A nanobody against a Clostridium DUF2922 protein

The surface this nanobody covers on its target, a DUF2922 domain-containing protein from Clostridium, takes in a helix, the loop that follows it and a neighboring patch of strands. Much of it is hydrophobic, with two phenylalanines side by side in the loop and charged residues dotted along the helix.

The target sequence is: MEYILSMTFVNQADSKTTLTISGVKPDISAEEVKALMELIVEKEFFLTSKGLLTNASAAQLTQREVTKFEIK

The starting nanobody is: DVQLVESGGGLVQPGGSLRLSCAASGFTSSIVLMGWFRQAPGKEREFIGAIFSNSREPYYAVSEKGRFTISRDNSKNTLYLQMNSLRPEDTAVYYCAAIGYRRGGGYTYYTDYWGQGTLVTVSS

A model of the two together, with the target as the first chain:
């Protein structure tokens, strides 16, 4: 079972940028996600073609289960 | 706590290459994100690129495209910056940075960590 966090930010061009983390803990809270996103913005960790990230907009946690089939 | 130590800086001629290393130690399992920044004299710190700890693909600043490559050796907890086709304007102190989580008072919080920097000088 894998948990994928998608974090959507507003950039300086007033459009959206989404960054994705796989393998997050399954019980990550909304408050923890917001705190991470705010630190990413505050420390200017990302410069996109539309400028710096200016604020957090949305986040999504996706649970993914993978079943592999062996095919000869 | 996490400690970051950069190495590999030095003097290089224009057109040359350098590979910088950032060794992470301490509570490295708490690291969510590592990246590279640089600061030229008299200028603000500039983001170069970053990689999330469970991602295979780095994210690069739009301004960097094509000359720099970020890679990671998980067995050594080391982040690399391969810099090619260096120019005099790449002269700067290069910093490794990380965001990691900490737990305290019954909650989880995040903090940033920074290395001391390694100087890269590109000059004929």
């Amino acid at each position: 079972m894998e948990y994928i966090l998608s974090m959507t930010f507003v950039n300086q061009a007033d459009s959206k940028t989404t960054l994705t983390i796989s393998g997050v803990k399954p019980d990550i809270s909304a408050e923890e996600v917001k705190a991470l996103m705010e630190l990413i913005v505050e420390k200017e960790f990302f410069l996109t073609s539309k400028g710096l990230l200016t604020n957090a907009s949305a986040a999504q946690l996706t649970q993914r289960e993978v079943t592999k089939f062996e095919i000869k | 706590d996490v400690q970051l130590v950069e190495s590999g800086g030095g003097l290089v001629q224009p057109g040359g290459s350098l590979r910088l290393s950032c060794a992470a130690s301490g509570f490295t399992s708490s690291i969510v994100l590592m990246g590279w920044f640089r600061q030229a004299p008299g200028k603000e710190r500039e983001f170069i690129g970053a990689i999330f700890s469970n991602s295979r693909e780095p994210y690069y600043a739009v301004s960097e495209k094509g000359r720099f490559t970020i890679s990671r050796d998980n067995s050594k907890n080391t982040l690399y910056l391969q810099m090619n086709s260096l120019r005099p304007e790449d002269t700067a102190v290069y910093y490794c940075a990380a965001i990691g989580y900490r737990r305290g008072g019954g909650y989880t919080y995040y903090t940033d960590y920074w290395g001391q920097g390694t100087l890269v000088t590109v000059s004929s």

Numbering runs sequentially along each chain, without an antibody scheme. At the outset, binder Leu33, Phe37 and Phe47 gather around the target loop that carries Phe45 and Phe46. Binder Phe52 reaches the strands, while CDR3 lies along the helix, where binder Asp112 forms a salt bridge with target Lys43.

All structures and binding effects here come from computation rather than experiment. Each variant is built from the best design so far, called the reference, and compared with it.

The first variant puts arginine in place of Ala98 in the binder's CDR3, and predicted affinity falls sharply. The alanine only grazes target Phe45, and with arginine the nanobody cannot be placed reliably on the target. A long, charged side chain may be hard to accommodate at the base of this loop.

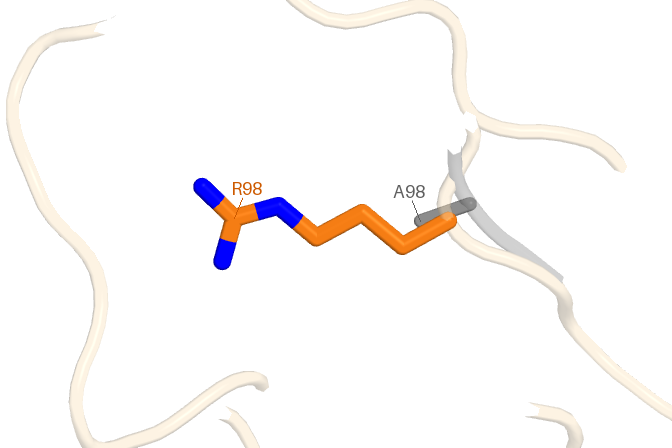
Arginine in place of Ala98, overlaid on the earlier pose with no target residue near enough to draw; close-ups show old side chains in gray, new ones in orange and target residues in blue. In every panel, a dashed line is a polar contact in that particular model; only those that persist from model to model count as bonds in the text.

Next come asparagine in place of Glu57 in CDR2 and, in CDR3, serine in place of Gly104 and proline in place of Thr108. The modelled interface improves, making this the reference. Positions 57 and 104 have no steady target contact before or after. Proline gives up threonine's hydrogen bond to target Glu32 but still rests against it, and binder Leu33 gains contact with target Ile40. Proline might stiffen the loop, but the benefit cannot be assigned to any one substitution.

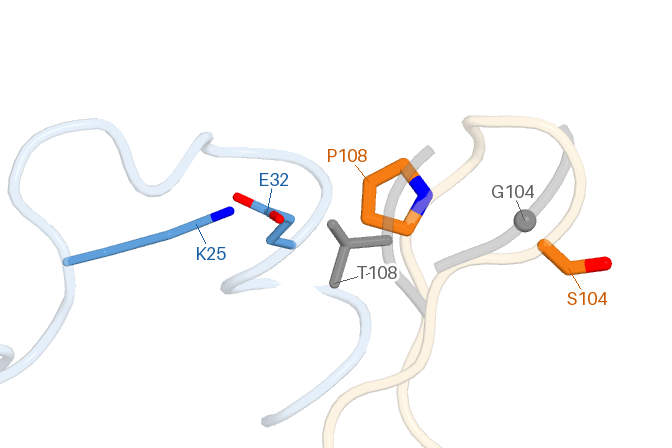
Proline in place of Thr108 and serine in place of Gly104, with target Lys25 and Glu32.

With phenylalanine in place of Asn54 in CDR2, predicted affinity falls. Asparagine hydrogen-bonds to the backbone of target Ser22, whereas the ring merely brushes Ser22 and Gly23. The variant seems to surrender a polar interaction for very little packing.

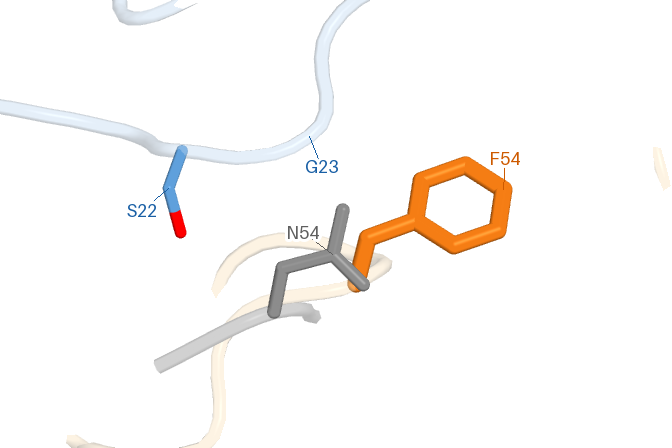
Phenylalanine in place of Asn54, with target Ser22 and Gly23.

Phenylalanine in place of Tyr101 in CDR3 is predicted to be neutral, so the tyrosine stays. Removing the hydroxyl turns a hydrogen bond with target Glu32 into a packing contact, and binder Tyr59 loses touch with target Leu19. That hydrogen bond apparently adds little, perhaps because water can satisfy the glutamate as well.

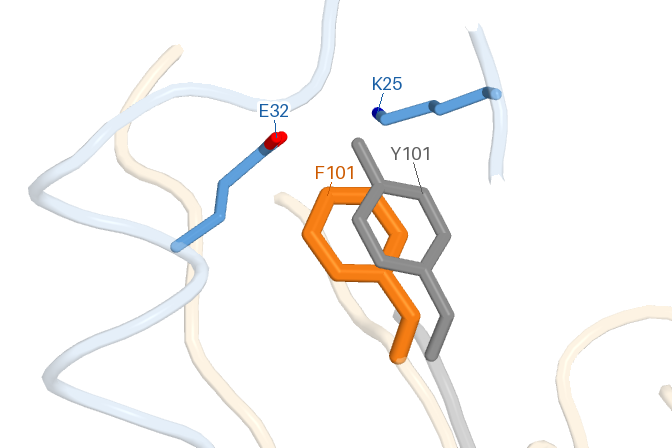
Phenylalanine in place of Tyr101, with target Lys25 and Glu32.

Methionine in place of Ile99, also in CDR3, makes the modelled interface deteriorate badly. Isoleucine sits against target Leu39, Ile40 and Phe45, where helix meets loop. Methionine keeps these partners and adds Lys43, but binder Leu33 loses target Ile40. The longer, more flexible chain probably fits less well than a compact, branched one, despite reaching more of the target.

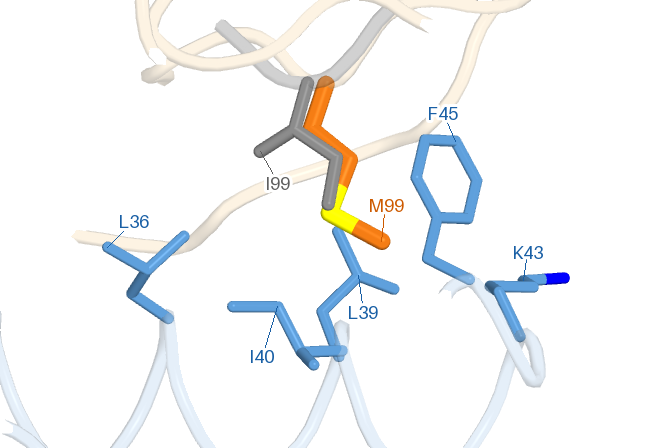
Methionine in place of Ile99, with target Leu36, Leu39, Ile40, Lys43 and Phe45.

One position along, alanine in place of Gly100 is predicted to be beneficial and joins the reference. Neither residue makes steady contact with the target, so the contacts do not explain the gain. One possibility is that alanine, which permits fewer backbone shapes than glycine, helps hold CDR3 in position.

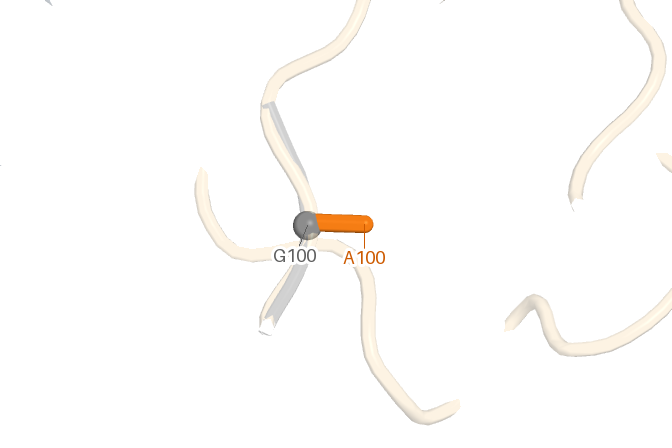
Alanine in place of Gly100, with no target residue near enough to draw.

With arginine in place of Tyr59 in CDR2, predicted affinity rises, and this variant becomes the reference. Tyrosine lies against target Phe46 and Thr48, arginine against Leu19 and Phe46. Nearby, binder Val62 picks up target Leu47. No salt bridge appears, so arginine may be contributing through the reach of its side chain, whose hydrocarbon stem can pack while the charged tip stays hydrated.

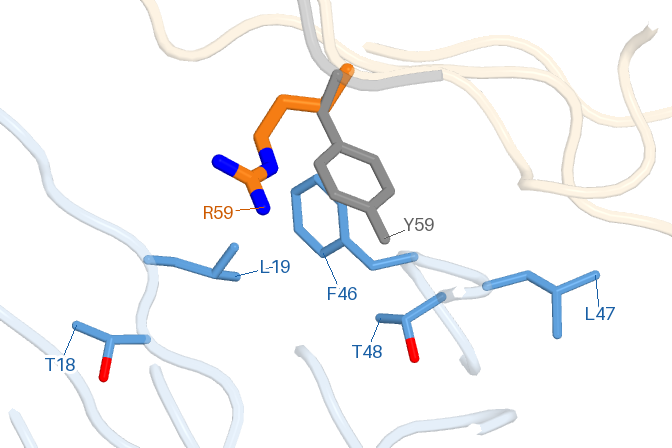
Arginine in place of Tyr59, with target Thr18, Leu19, Phe46, Leu47 and Thr48.

Isoleucine in place of Gly35 in CDR1 is predicted to be strongly deleterious. The glycine makes only glancing contact with target Phe45, and the variant yields no dependable model of the complex. Glycine's lack of a side chain may be what leaves room for the target's ring.

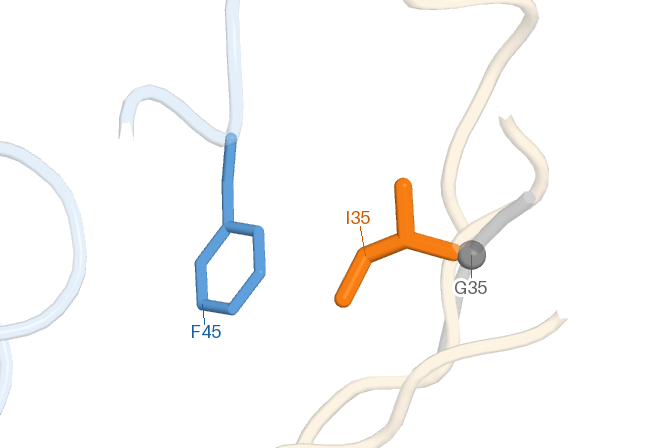
Isoleucine in place of Gly35, with target Phe45.

Glycine in place of Ser104 restores the starting residue at this CDR3 position. The modelled interface improves, and the reversion is carried forward. Neither residue holds a contact with the target, but the surroundings change. Binder Tyr109 settles against target Glu31 and Glu32, and binder Val32 meets target Leu36. Binder Pro108 leaves target Glu32, and binder Arg103 is no longer close to the like charge of target Lys25. Glycine's flexibility plausibly lets the loop find a better arrangement, and the serine may have been a passenger in the earlier combination.

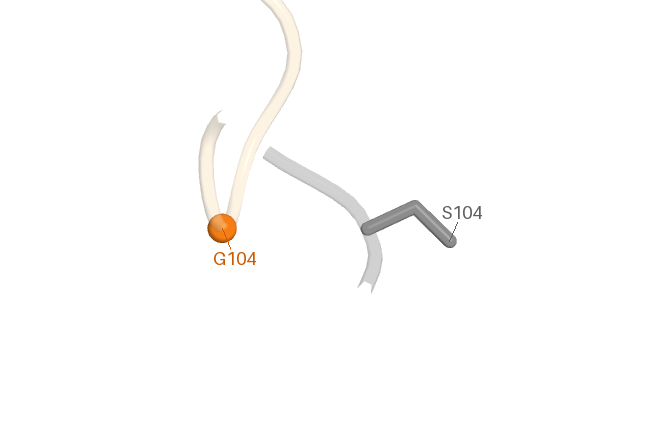
Glycine in place of Ser104, with the old binder overlaid on the new pose and no target residue near enough to draw.

Putting tyrosine in place of Ile99 in CDR3 lowers predicted affinity steeply. Where isoleucine nestles among target Leu39, Ile40 and Phe45, tyrosine gives no convincing bound arrangement. Its ring is probably too bulky for that space.

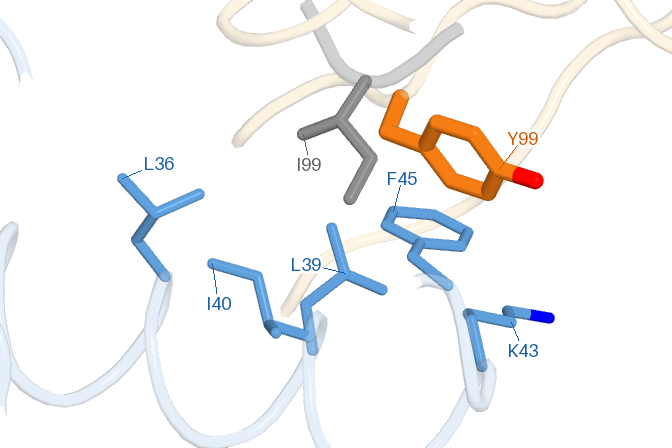
Tyrosine in place of Ile99, with target Leu36, Leu39, Ile40, Lys43 and Phe45.

Back in CDR2, valine in place of Arg59 causes a large deterioration in the modelled interface. Valine keeps the contact with target Phe46 but loses Leu19. It appears too short to span the gap between the target's loop and strand as arginine does.

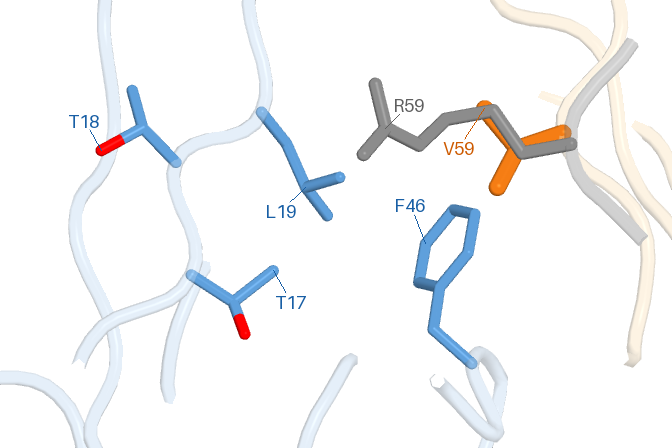
Valine in place of Arg59, with target Thr17, Thr18, Leu19 and Phe46.

Asparagine in place of Tyr110 in CDR3 is predicted to be highly deleterious. Tyrosine hydrogen-bonds to the backbone of target Glu32 and lies across Glu32, Ala35 and Leu36. Asparagine preserves the bond and the contacts with Ala35 and Leu36, but no longer packs against Glu32. Binder Tyr109 also loses target Glu32 and Ala35, although binder Ile99 gains target Leu36. The hydrogen bond alone seems insufficient without a broad ring to cover the helix and support its neighbor.

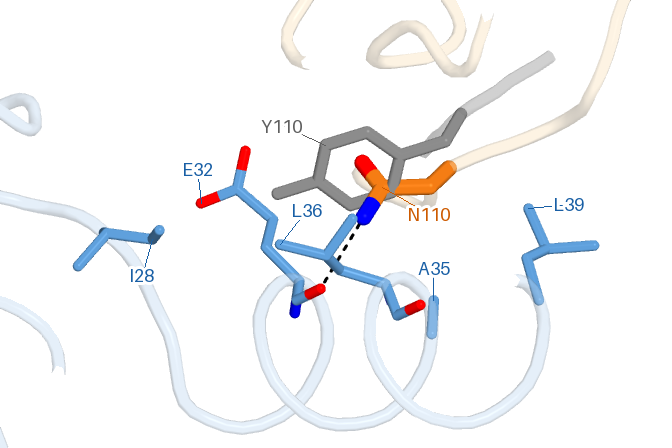
Asparagine in place of Tyr110, with target Ile28, Glu32, Ala35, Leu36 and Leu39.

Methionine in place of Ile99 comes up again, now on the updated reference, and predicted affinity falls a long way. This time no reliable complex emerges to compare with isoleucine's hold on target Leu39, Ile40 and Phe45. Seeing the loss in two backgrounds strengthens the inference that shape matters here as well as hydrophobicity.

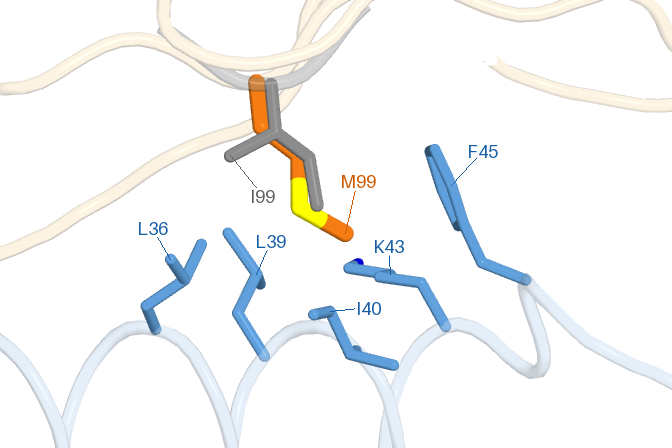
Methionine in place of Ile99, alongside target Leu36, Leu39, Ile40, Lys43 and Phe45.

With leucine in place of Tyr110, the modelled interface deteriorates. Leucine retains target Ala35 and Leu36 but loses both the packing and the backbone hydrogen bond at Glu32. Binder Tyr109 comes away from target Glu31, Glu32 and Ala35, while binder Tyr107 and Ile99 pick up target Glu31 and Leu36, respectively. The loss is smaller than with asparagine, suggesting that hydrophobic bulk counts for more here than the hydrogen bond.

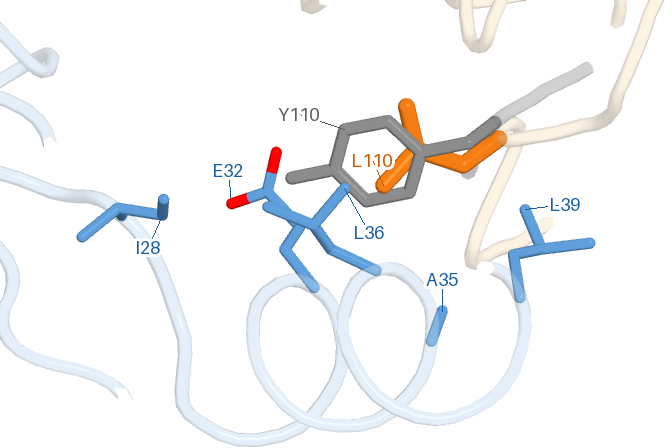
Leucine in place of Tyr110, with target Ile28, Glu32, Ala35, Leu36 and Leu39.

Valine in place of Ile99 is predicted to be deleterious. One carbon shorter, it still touches target Leu39 and Phe45 but misses Ile40, and binder Asp112 loses contact with target Leu39. Valine does less harm than methionine or tyrosine, perhaps because it keeps isoleucine's branching and simply underfills the space.

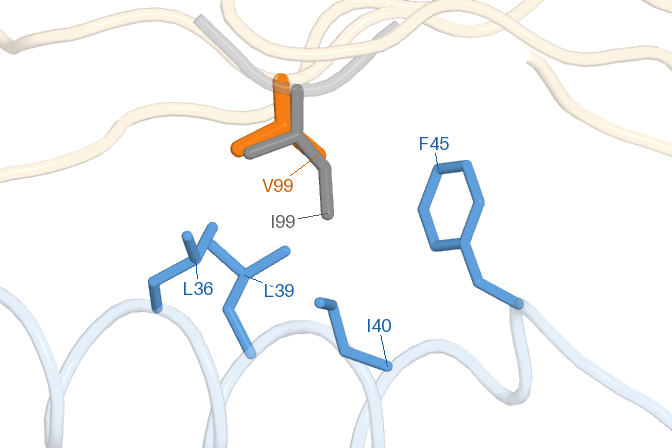
Valine in place of Ile99, with target Leu36, Leu39, Ile40 and Phe45.

In CDR1, asparagine in place of Gly35 brings a steep fall in predicted affinity. The reference has glycine just within reach of target Phe45, while the variant has no trustworthy placement. Since polar and hydrophobic replacements fare alike, the likely trouble is lack of room, or a backbone shape that needs glycine.

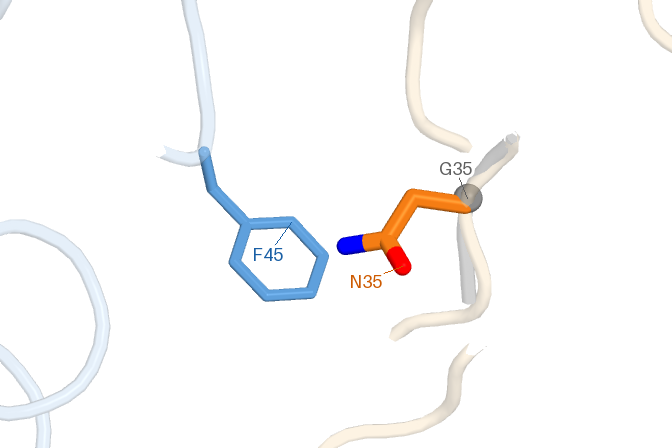
Asparagine in place of Gly35, overlaid on the earlier pose, with target Phe45.

A variant with valine in place of Phe52 in CDR2 has a much poorer modelled interface. Phenylalanine spans target Met7, Leu19, Ile21 and Phe46, of which valine reaches only Ile21. Binder Arg59 gains a hydrogen bond to the backbone of target Thr18, and binder Asp112 loses target Leu39. The new bond apparently cannot make up for uncovering so much hydrophobic surface.

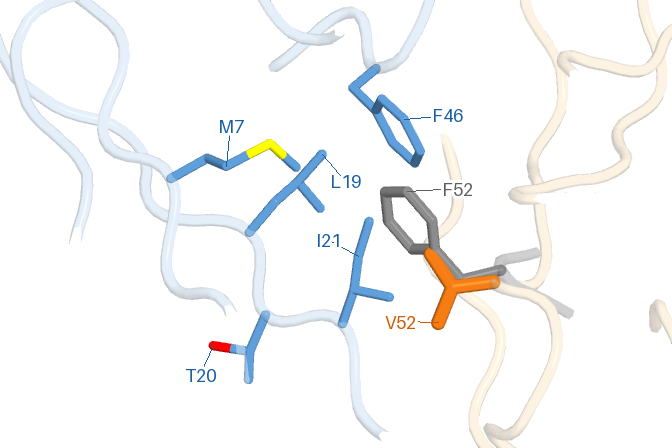
Valine in place of Phe52, with target Met7, Leu19, Thr20, Ile21 and Phe46.

Another variant combines leucine in place of Asn54 and leucine in place of Arg59 in CDR2 with glutamine in place of Thr111 in CDR3. Predicted affinity falls sharply, and the nanobody shifts on the target. Leu54 trades the hydrogen bond to target Ser22 for packing against Val24, Ile28 and Leu36 and a backbone-to-backbone bond with Lys25. Binder Leu59 keeps target Leu19 and Phe46 and adds Ile21, while Gln111 loses threonine's faint contact with target Leu39.

Elsewhere, binder Phe52 gains target Leu36, and binder Ser55 engages target Val24 and the Ser22 backbone. However, binder Val32, Leu33 and Phe37 lose target Leu36, Ile40 and Glu44, respectively. The new CDR2 contacts may come at the expense of the overall fit, though no single substitution can be blamed.

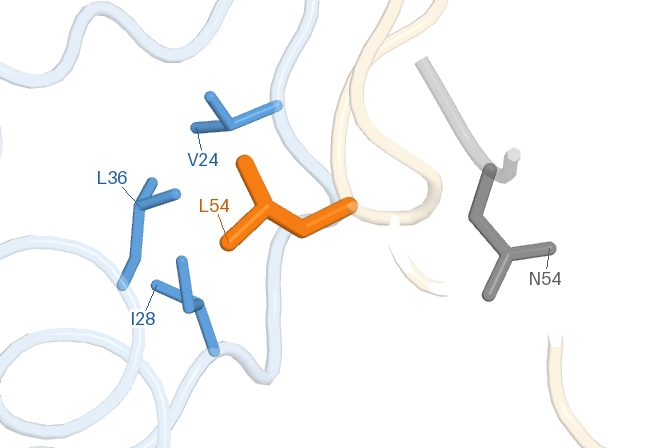
Leucine in place of Asn54, with the old binder overlaid on the new pose, beside target Val24, Ile28 and Leu36.

Lysine in place of Tyr110 in CDR3 is predicted to be severely deleterious. Tyrosine covers target Glu32, Ala35 and Leu36, but with lysine the bound position becomes uncertain. Although lysine could in principle pair with the glutamate, a flexible, charged chain is probably a poor substitute for a ring over alanine and leucine.

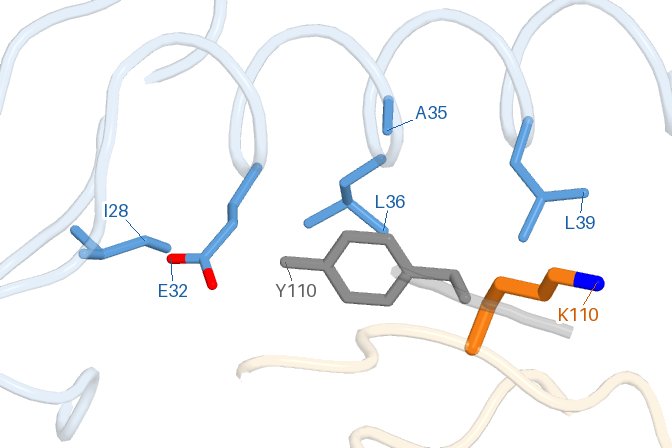
Lysine in place of Tyr110, with target Ile28, Glu32, Ala35, Leu36 and Leu39.

The best design overall is the reference established when glycine returns to position 104: DVQLVESGGGLVQPGGSLRLSCAASGFTSSIVLMGWFRQAPGKEREFIGAIFSNSRNPRYAVSEKGRFTISRDNSKNTLYLQMNSLRPEDTAVYYCAAIAYRRGGGYPYYTDYWGQGTLVTVSS

It differs from the start by asparagine in place of Glu57, arginine in place of Tyr59, alanine in place of Gly100 and proline in place of Thr108. Its interface is modelled with confidence and is predicted to be far better than the starting one.

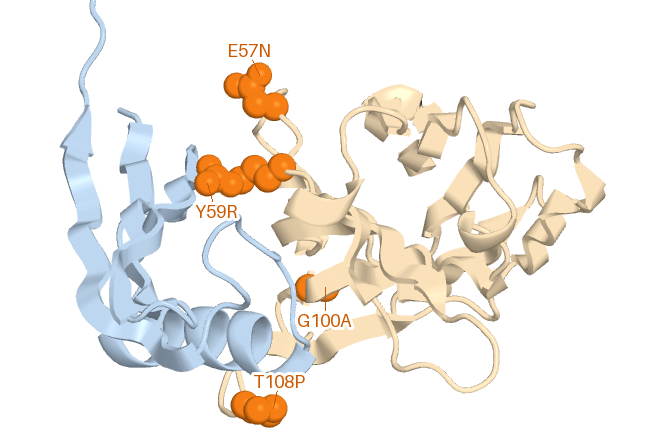
The whole final complex, with the target in pale blue, the binder in pale orange and side chains that differ from the start as orange spheres.

Against this target, the predictions favor closely fitted hydrophobic coverage of loop, strands and helix. Binder Leu33, Phe37, Phe47, Ala50, Ala61 and Val62 line the target loop around Phe45, Phe46 and Leu47, though no variant tests them. Over the strands, the preferred binder residues are a large aromatic at 52, a long arginine at 59 and an asparagine at 54 that can bond to the backbone of target Ser22. Along the helix, they are isoleucine at 99 and tyrosine at 110, accompanied by binder Tyr109 and the salt bridge from binder Asp112 to target Lys43.

The predictions also favor alanine at binder position 100 and glycine at 104, which probably act by shaping CDR3. They argue against enlarging binder Gly35 or Ala98 near target Phe45, changing the size or shape of Ile99, shortening Arg59, or removing the rings of Phe52 and Tyr110.